Substitutions in an antibody Fv directed at a bacterial iron-binding protein

Target, a bacterial iron-binding protein or one domain of it: MATKLTVLSNGSLRVEGTDFELVDAQGNTYGLGGRERISICRCGLSANKPYCDGSHKGHFEHDATAFDLPAPGTAPAKPTPPPATPDQPLG

Starting Fv, heavy (HC) and light (LC) variable domains: VH: EVQLVQSGAEVKKPGESLKISCKGSGYTFTSYLISWVRQMPGKGLEWMGFINPYIGLTNYAPSFQGQVTISADKSISTAYLQWSSLKASDTAMYYCARSEAVSDINPLDSWGQGTLVTVSS VL: DIQMTQSPSSLSASVGDRVTITCRASQSIYDFLAWYQQKPGKAPKLLIYAASSLQSGVPSRFSGSGSGTDFTLTISSLQPEDFATYYCQQDYDVPFTFGQGTKVEIK

Predicted starting complex, target first:
């Protein structure tokens, strides 16, 4: 079964499947406790990083409508993720 | 075993302050969100707000914003709900409950026994 | 705010009946839906989370289904201990609103 990654608007990155592993930067594997779905924090507020703990709710805004990346070696158009100085918002 | 033990029933007059408590045990207190839920006599459940006790982050339902304060003292694994000036309409049962915190689905999986607050003149 | 509307507000049923309670969200909440049971004088108890996952220790006669806006709690064979009030709650976005409740009475 192919692993599915779903980016939820205002929310987590969901990873679902039976053939994935989560590793740290040294290549060590996280134990998933038998879970086939995990939720990865995207808001930075979780007390249990890298996992979501629900703290994003009411504090994180992102429209996760999918878009295509350009071909490798092509500079992406700048306006989709504008480098707005304060856009890591807590409120 | 996970337990949330709330402070005892309160009888108060309008205008008085009150702080009720919810002590968690049997789990790592700072790794779970704590919500407060109101149930007015004969009525349904109303979510009031949550606290992330690790970082102190709170969020309130709009009808409770500015009406109550949710806080926590993580050194004693305790969450609090407080009023600076009670009203008769604050008469209700108040529950604390914790949320599972390794998922983006955060059901209230363990509940305190409730604290009855009675406000009458 | 996301409104959660339960139907019916109350029902009476006999032991052994199949009971169905519905919950409708005012906008999509994906699978961010829990069901709780509350008996008189007691704290609520989690039955179902993530719309369809059964909480540990909850009898298998309870099941949940649905996603998006329409959700159903089913009790496949009603038992005497199941008369209670049932609440849905969304936890997609704050405030984490409850439905108004469905009281189940045994005939």
């Amino acid at each position: 079964m192919a692993t599915k990654l779903t980016v939820l608007s205002n929310g987590s990155l969901r990873v679902e499947g039976t053939d994935f592993e989560l590793v740290d930067a040294q290549g060590n594997t996280y134990g998933l406790g038998g879970r086939e779905r995990i939720s990865i924090c995207r808001c930075g507020l979780s007390a249990n990083k890298p996992y979501c703990d629900g703290s994003h709710k009411g504090h994180f805004e992102h429209d996760a409508t999918a878009f295509d990346l350009p071909a490798p070696g092509t500079a992406p158009a700048k306006p989709t993720p504008p480098p707005a100085t304060p856009d890591q918002p807590l409120g | 075993e996970v337990q949330l033990v709330q402070s005892g029933a309160e009888v108060k007059k309008p205008g008085e302050s009150l702080k009720i408590s919810c002590k968690g045990s049997g789990y790592t207190f700072t790794s779970y969100l704590i919500s407060w839920v109101r149930q007015m006599p004969g009525k349904g459940l109303e979510w009031m707000g949550f606290i992330n006790p690790y970082i102190g982050l709170t969020n309130y339902a709009p009808s409770f914003q500015g009406q109550v304060t949710i806080s926590a003292d993580k050194s004693i694994s305790t969450a609090y709900l407080q009023w600076s000036s009670l009203k008769a309409s604050d008469t209700a049962m108040y529950y604390c409950a914790r949320s599972e915190a390794v998922s983006d689905i955060n059901p209230l999986d363990s509940w305190g026994q409730g604290t009855l607050v009675t406000v009458s003149s | 705010d996301i409104q959660m509307t339960q139907s019916p507000s109350s029902l009476s049923a006999s032991v052994g009946d199949r009971v169905t309670i519905t919950c409708r969200a005012s906008q999509s909440i994906y699978d961010f839906l829990a069901w709780y049971q509350q008996k008189p004088g007691k704290a609520p108890k989690l039955l179902i989370y993530a719309a369809s996952s059964l909480q540990s220790g909850v009898p298998s006669r309870f099941s949940g289904s649905g996603s998006g806006t329409d959700f159903t709690l089913t009790i496949s064979s009603l038992q005497p201990e199941d008369f209670a009030t049932y609440y849905c709650q969304q936890d997609y976005d704050v405030p984490f609103t409850f439905g108004q409740g469905t009281k189940v009475e045994i005939k």

Numbering is sequential along each chain rather than by an antibody scheme. Binder residues are marked HC or LC, and unmarked residues belong to the target. All structures and binding outcomes here are computed, and none is measured.

The site combines a strand surface (Leu8, Ser12, Arg14, Arg37, Ser39) with a loop running from Leu45 to His59. In the starting design, HC CDR1 and CDR2 lie along the loop, HC CDR3 spans loop and strands, LC CDR1 faces the arginines, and LC CDR3 meets Lys57.

Mutant 1. With HC N52D in place, the binder is predicted to underperform the starting design. HC Asn52, in CDR2, hydrogen-bonds to Ser55, whereas the mutant cannot be placed reliably on the target. Aspartate gives up the amide's donor group and brings negative charge near Asp53, either of which could be the cause. The starting design stays.

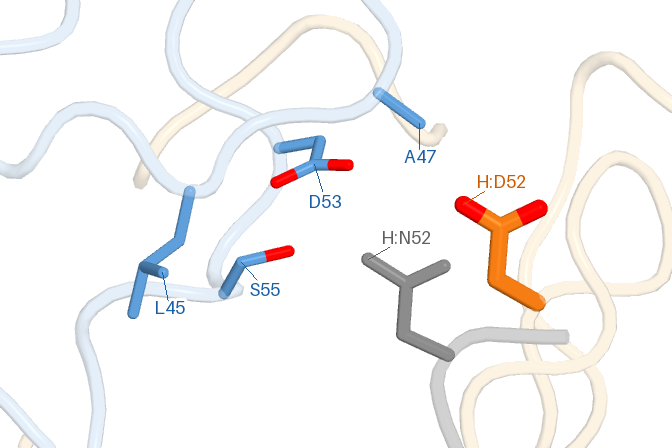
HC N52D near Leu45, Ala47, Asp53 and Ser55, with the old side chain in gray, the new one in orange and target residues in blue. Only one of the repeated predictions is pictured each time, with dashes for its possible hydrogen bonds; the description keeps to bonds found in a majority of the models.

Mutant 2. Once LC A50I is made, the binder is expected to grip the target more loosely than the starting design does. LC Ala50, in CDR2, only grazes Arg37, and the mutant has no dependable bound arrangement. A larger, branched side chain may crowd this spot, though no contacts are available to confirm it. Alanine stays.

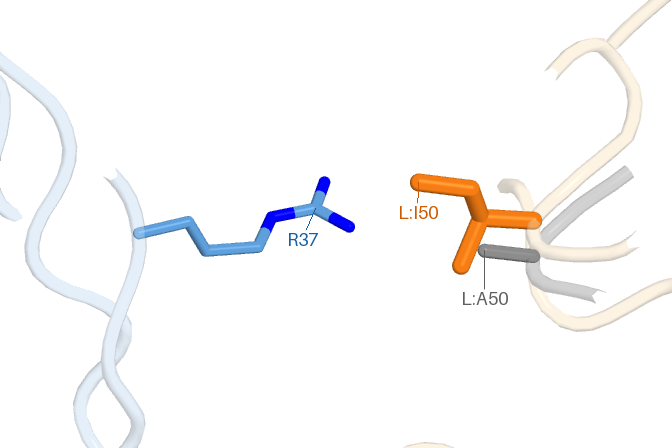
LC A50I beside Arg37.

Mutant 3. HC N52Q strengthens predicted binding. HC Gln52 keeps the hydrogen bond to Ser55, adds one to the Leu45 backbone and rests against Ala47. The extra methylene seems to carry the neutral amide farther into the loop. HC Leu57 takes over from HC Ile55 against Leu45 and also meets Ser55, while HC Val102 gains contact with Tyr51. This becomes the best design so far.

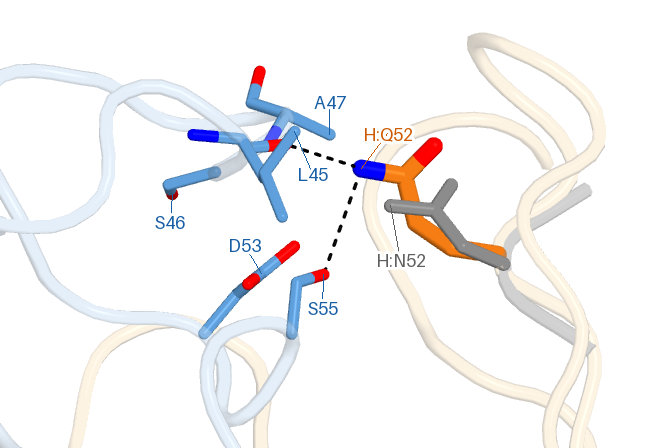
HC N52Q among Leu45, Ser46, Ala47, Asp53 and Ser55.

Mutant 4. The predicted outcome for HC I55E, against the best design so far, is a loss. HC Ile55 now just brushes Leu45, and glutamate finds no lasting partner. Elsewhere, HC Glu100 gains a salt bridge to Arg35 and HC Ala101 meets Asp53, but HC Val102 leaves Tyr51. An unpaired charge may suit the neighborhood of Leu45 poorly. Isoleucine stays.

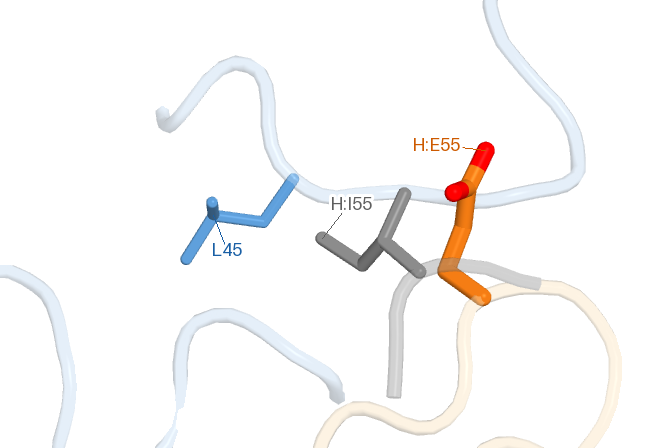
HC I55E beside Leu45.

Mutant 5. With HC S31K/V102F in place, the binder is predicted to outperform the best design so far. In CDR1, HC Lys31 keeps serine's hydrogen bonding to Asn48, lies against that residue and bonds to the Ala47 backbone. In CDR3, HC Phe102 rests on Asn48, where valine touched both Asn48 and Tyr51. HC Ala101 gains contact with Asp53, and the HC Asp104 backbone bonds to Ser39. Fuller coverage of Asn48 may help, but this comparison cannot divide the credit. Both substitutions are carried forward.

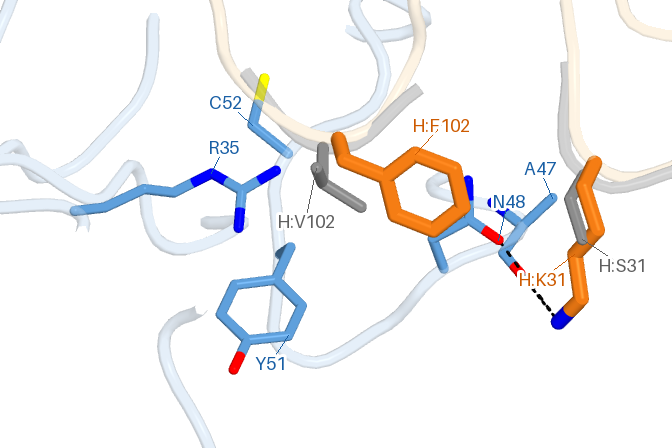
HC S31K/V102F with Arg35, Ala47, Asn48, Tyr51 and Cys52.

Mutant 6. Once HC Y54V/N59V is made, the binder is expected to hold the target about as tightly as the best design so far. HC Val54 sits against Ala47 as tyrosine did, so that contact apparently needs no ring. HC Asn59 bonded to the Gly58 backbone, and valine instead leans on His59. HC Gln52 gains packing with Ala47 while HC Lys31 loses it with Asn48. These exchanges may cancel, and neither substitution is kept.

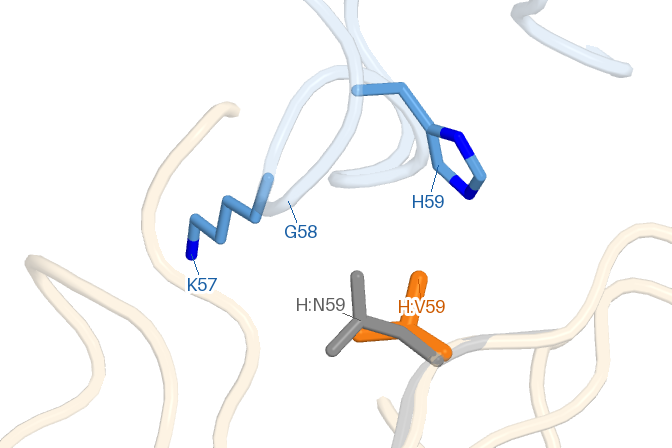
HC N59V near Lys57, Gly58 and His59.

Mutant 7. HC F102V weakens predicted binding. This reversion leaves HC Lys31 in place and so isolates the phenylalanine. Where the ring lay against Asn48, valine only skims Arg35, Asn48, Tyr51 and Cys52, and HC Ala101 loses contact with Asp53. The larger side chain probably seats this part of CDR3 more firmly. HC Phe102 stays.

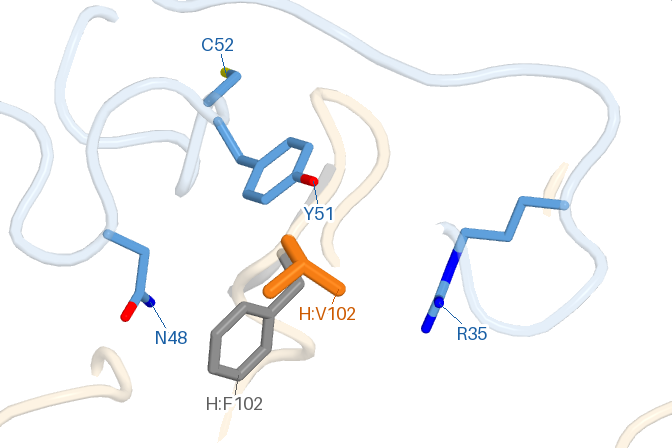
HC F102V with Arg35, Asn48, Tyr51 and Cys52.

Mutant 8. For HC T30E/LC V94E, the computed result is a loss relative to the best design so far. HC position 30 remains at the fringe of Ala47. LC Val94, in CDR3, lay against Lys57, but glutamate forms no salt bridge there and merely grazes Gly58. Among other shifts, HC Lys31 loses a hydrogen bond to Asn48 and HC Ala101 leaves Asp53. Removing nonpolar cover from Lys57 is a plausible cause, although the substitutions are not separated. Both are dropped.

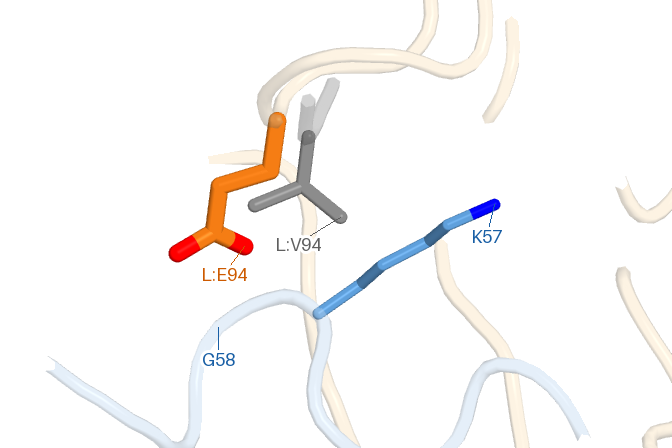
LC V94E near Lys57 and Gly58.

Mutant 9. With HC T30A in place, the binder is predicted to match the best design so far. Threonine and alanine both make only glancing contact with Ala47, so the hydroxyl appears dispensable. Next door, HC Lys31 trades a hydrogen bond to Asn48 for packing against Ala47. Threonine stays.

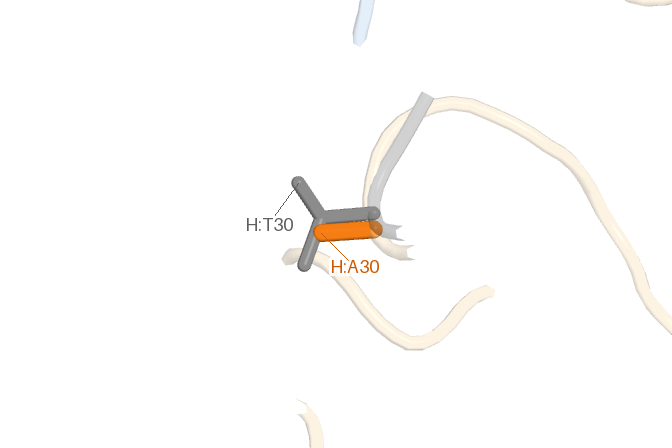
HC T30A, with no target residue close enough to be drawn.

Mutant 10. Once HC L33I is made, the modelled grip is about as tight as that of the best design so far. HC Leu33, in CDR1, rests against Asp53, while isoleucine lightly touches Asp53, Gly54 and Ser55. A hydrophobic side chain of this size seems adequate with either branching. Leucine stays.

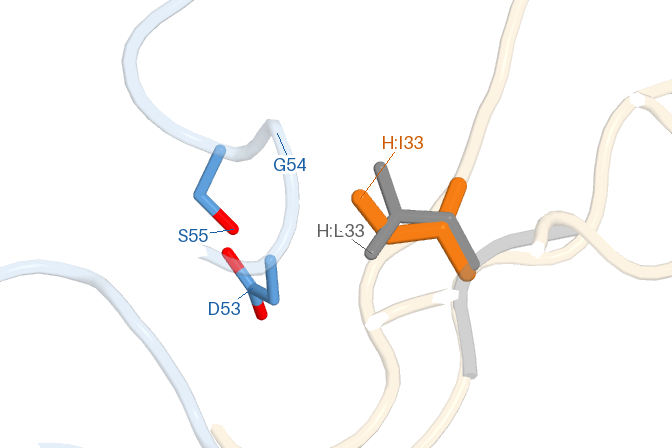
HC L33I facing Asp53, Gly54 and Ser55.

Mutant 11. HC A101Y/LC D93L greatly weakens predicted binding. HC Ala101 bonds to Asn48 through its backbone and nestles against Asp53. Tyrosine loses both interactions and lies against Asn48, which HC Phe102 no longer covers, while HC Leu33 shifts from Asp53 to Gly54. LC position 93 stays peripheral, brushing Gly58 before and Asn10 after. The contacts suggest that tyrosine is too bulky here, but the LC substitution may contribute. Neither is kept.

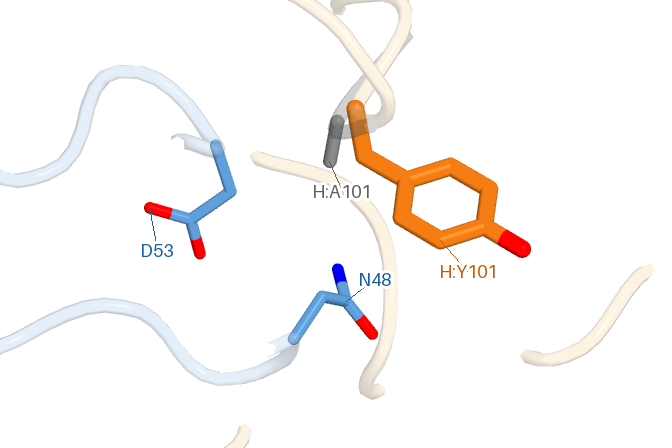
HC A101Y with Asn48 and Asp53.

Mutant 12. The predicted outcome for HC N106Q is a loss against the best design so far. HC Asn106, in CDR3, hydrogen-bonds to Lys57. Glutamine keeps that bond, adds one to the Asp53 backbone and touches Gly54. However, LC Asp91 loses its salt bridge to Lys57, and HC Leu33 loses contact with Asp53. The longer side chain appears to gain contacts at its neighbors' expense, and asparagine stays.

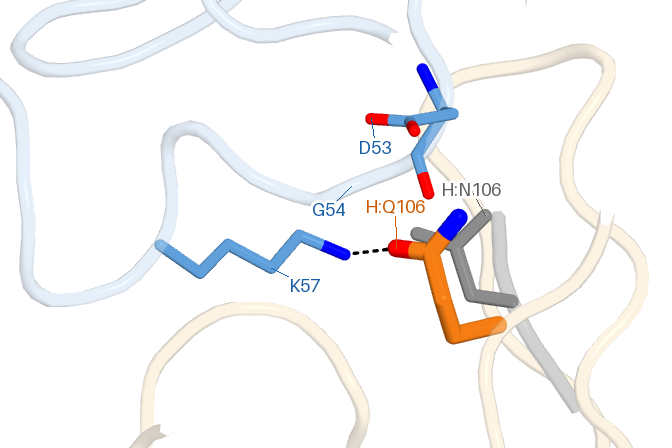
HC N106Q with Asp53, Gly54 and Lys57.

Mutant 13. With HC Q52R/D104L in place, the binder is predicted to fall far short of the best design so far. HC Gln52 bonded to the Leu45 backbone, Asp53 and Ser55. HC Asp104 formed a salt bridge with Arg14, hydrogen-bonded to Ser12 and Ser39, and lay against Cys52. The mutant yields no trustworthy complex. Leucine cannot satisfy those polar partners and arginine may be too large, so either could be responsible. Both are dropped.

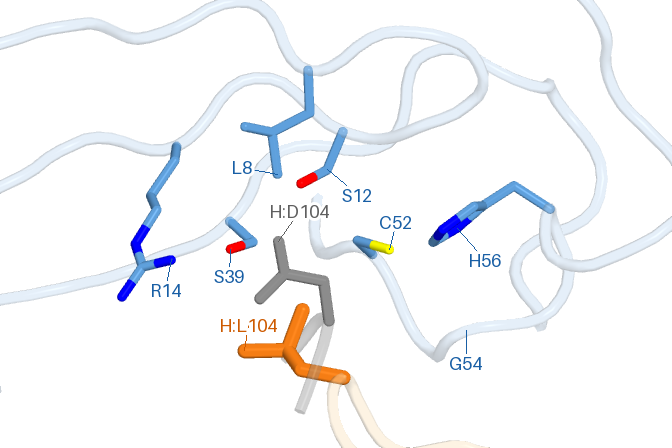
HC D104L near Ser12, Arg14, Ser39 and Cys52.

Mutant 14. Once HC D104I/LC F96W is made, the binder is expected to grip far more loosely than the best design so far, and again no reliable complex emerges. Isoleucine removes the carboxylate facing Ser12, Arg14 and Ser39, while tryptophan enlarges the LC CDR3 ring that lay against Lys57. Mutants 13 and 14 share the loss of HC Asp104, which points to that residue without isolating it. Neither substitution is kept.

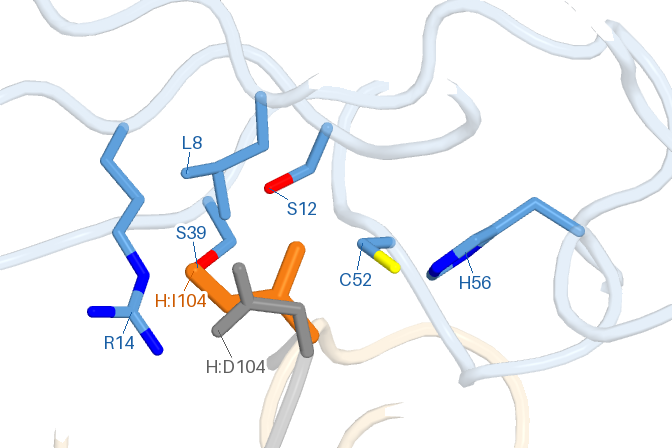
HC D104I laid onto the earlier design's pose, near Ser12, Arg14, Ser39 and Cys52.

Mutant 15. HC Q52K weakens predicted binding. Lysine keeps the hydrogen bonds to the Leu45 backbone and Ser55, and turns the Asp53 hydrogen bond into a salt bridge. Yet HC Leu33 loses contact with Asp53, and HC Leu57 with Ser55. The ion pair may not repay the lost packing and the cost of shielding a charge from water. Glutamine stays.

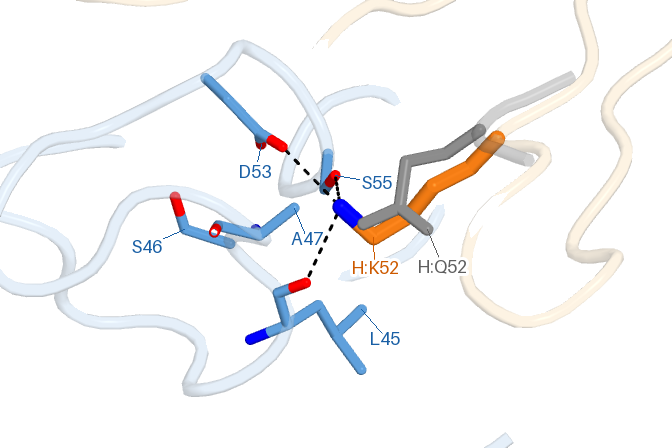
HC Q52K among Leu45, Ser46, Ala47, Asp53 and Ser55.

Mutant 16. For HC F50R, the computed result is a gain over the best design so far. HC Phe50, in CDR2, only skirts Gly54, Ser55, Lys57 and His59, whereas arginine hydrogen-bonds to the Gly54 backbone. HC Asn59 now bonds to the Lys57 backbone and rests against His59, and LC Phe32 gains contact with Lys57. A long donor side chain seems to suit the loop's backbone carbonyl better than a ring that cannot bond to it. The substitution is kept.

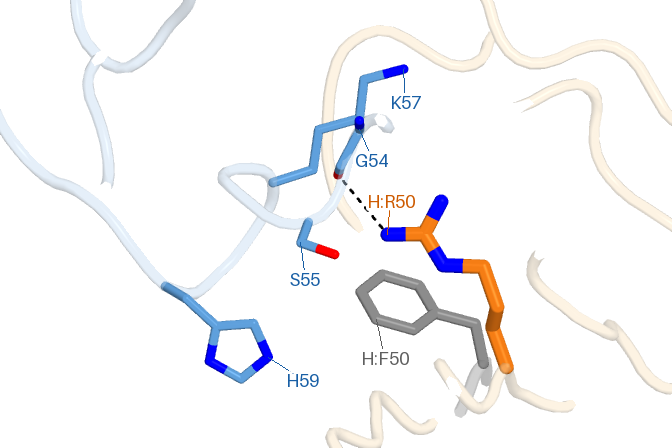
HC F50R with Gly54, Ser55, Lys57 and His59.

Mutant 16 is the best design overall. It carries HC S31K/F50R/N52Q/V102F with an unchanged LC, has a confidently modelled interface, and is predicted to bind far better than the start.

Final sequence: VH: EVQLVQSGAEVKKPGESLKISCKGSGYTFTKYLISWVRQMPGKGLEWMGRIQPYIGLTNYAPSFQGQVTISADKSISTAYLQWSSLKASDTAMYYCARSEAFSDINPLDSWGQGTLVTVSS VL: DIQMTQSPSSLSASVGDRVTITCRASQSIYDFLAWYQQKPGKAPKLLIYAASSLQSGVPSRFSGSGSGTDFTLTISSLQPEDFATYYCQQDYDVPFTFGQGTKVEIK

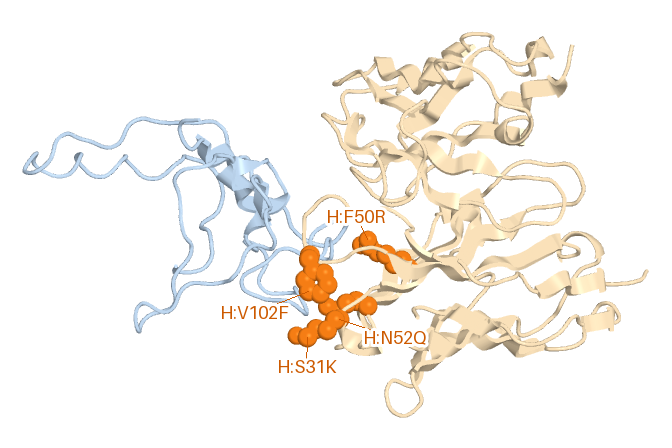
The whole final complex, with the target in pale blue, the binder in pale orange and side chains that differ from the start as orange spheres.

Against this target, the predictions favor acidic residues opposite the basic ones: HC Asp104 at Arg14 and its neighboring serines, LC Asp31 at Arg14 and Arg37, and LC Asp91 at Lys57. LC Phe32, LC Val94 and LC Phe96 add nonpolar cover around Lys57. Support for these positions comes from contacts and, for some, from paired substitutions.

Along the loop, the predictions favor hydrogen-bond donors of the right reach: arginine at HC 50, glutamine at HC 52 and the shorter asparagine at HC 106. Asn48 is well covered by phenylalanine at HC 102, alongside HC Lys31, whose separate contribution is unresolved. HC 101 probably needs to stay small. HC 30, 33, 54 and 59 tolerate the uncharged replacements tried.

The predictions argue against aspartate or lysine at HC 52, glutamate at HC 55, isoleucine at LC 50 and, less certainly, hydrophobic replacements for HC Asp104. They also caution against counting a new hydrogen bond or salt bridge as a gain when neighboring contacts are lost along with it.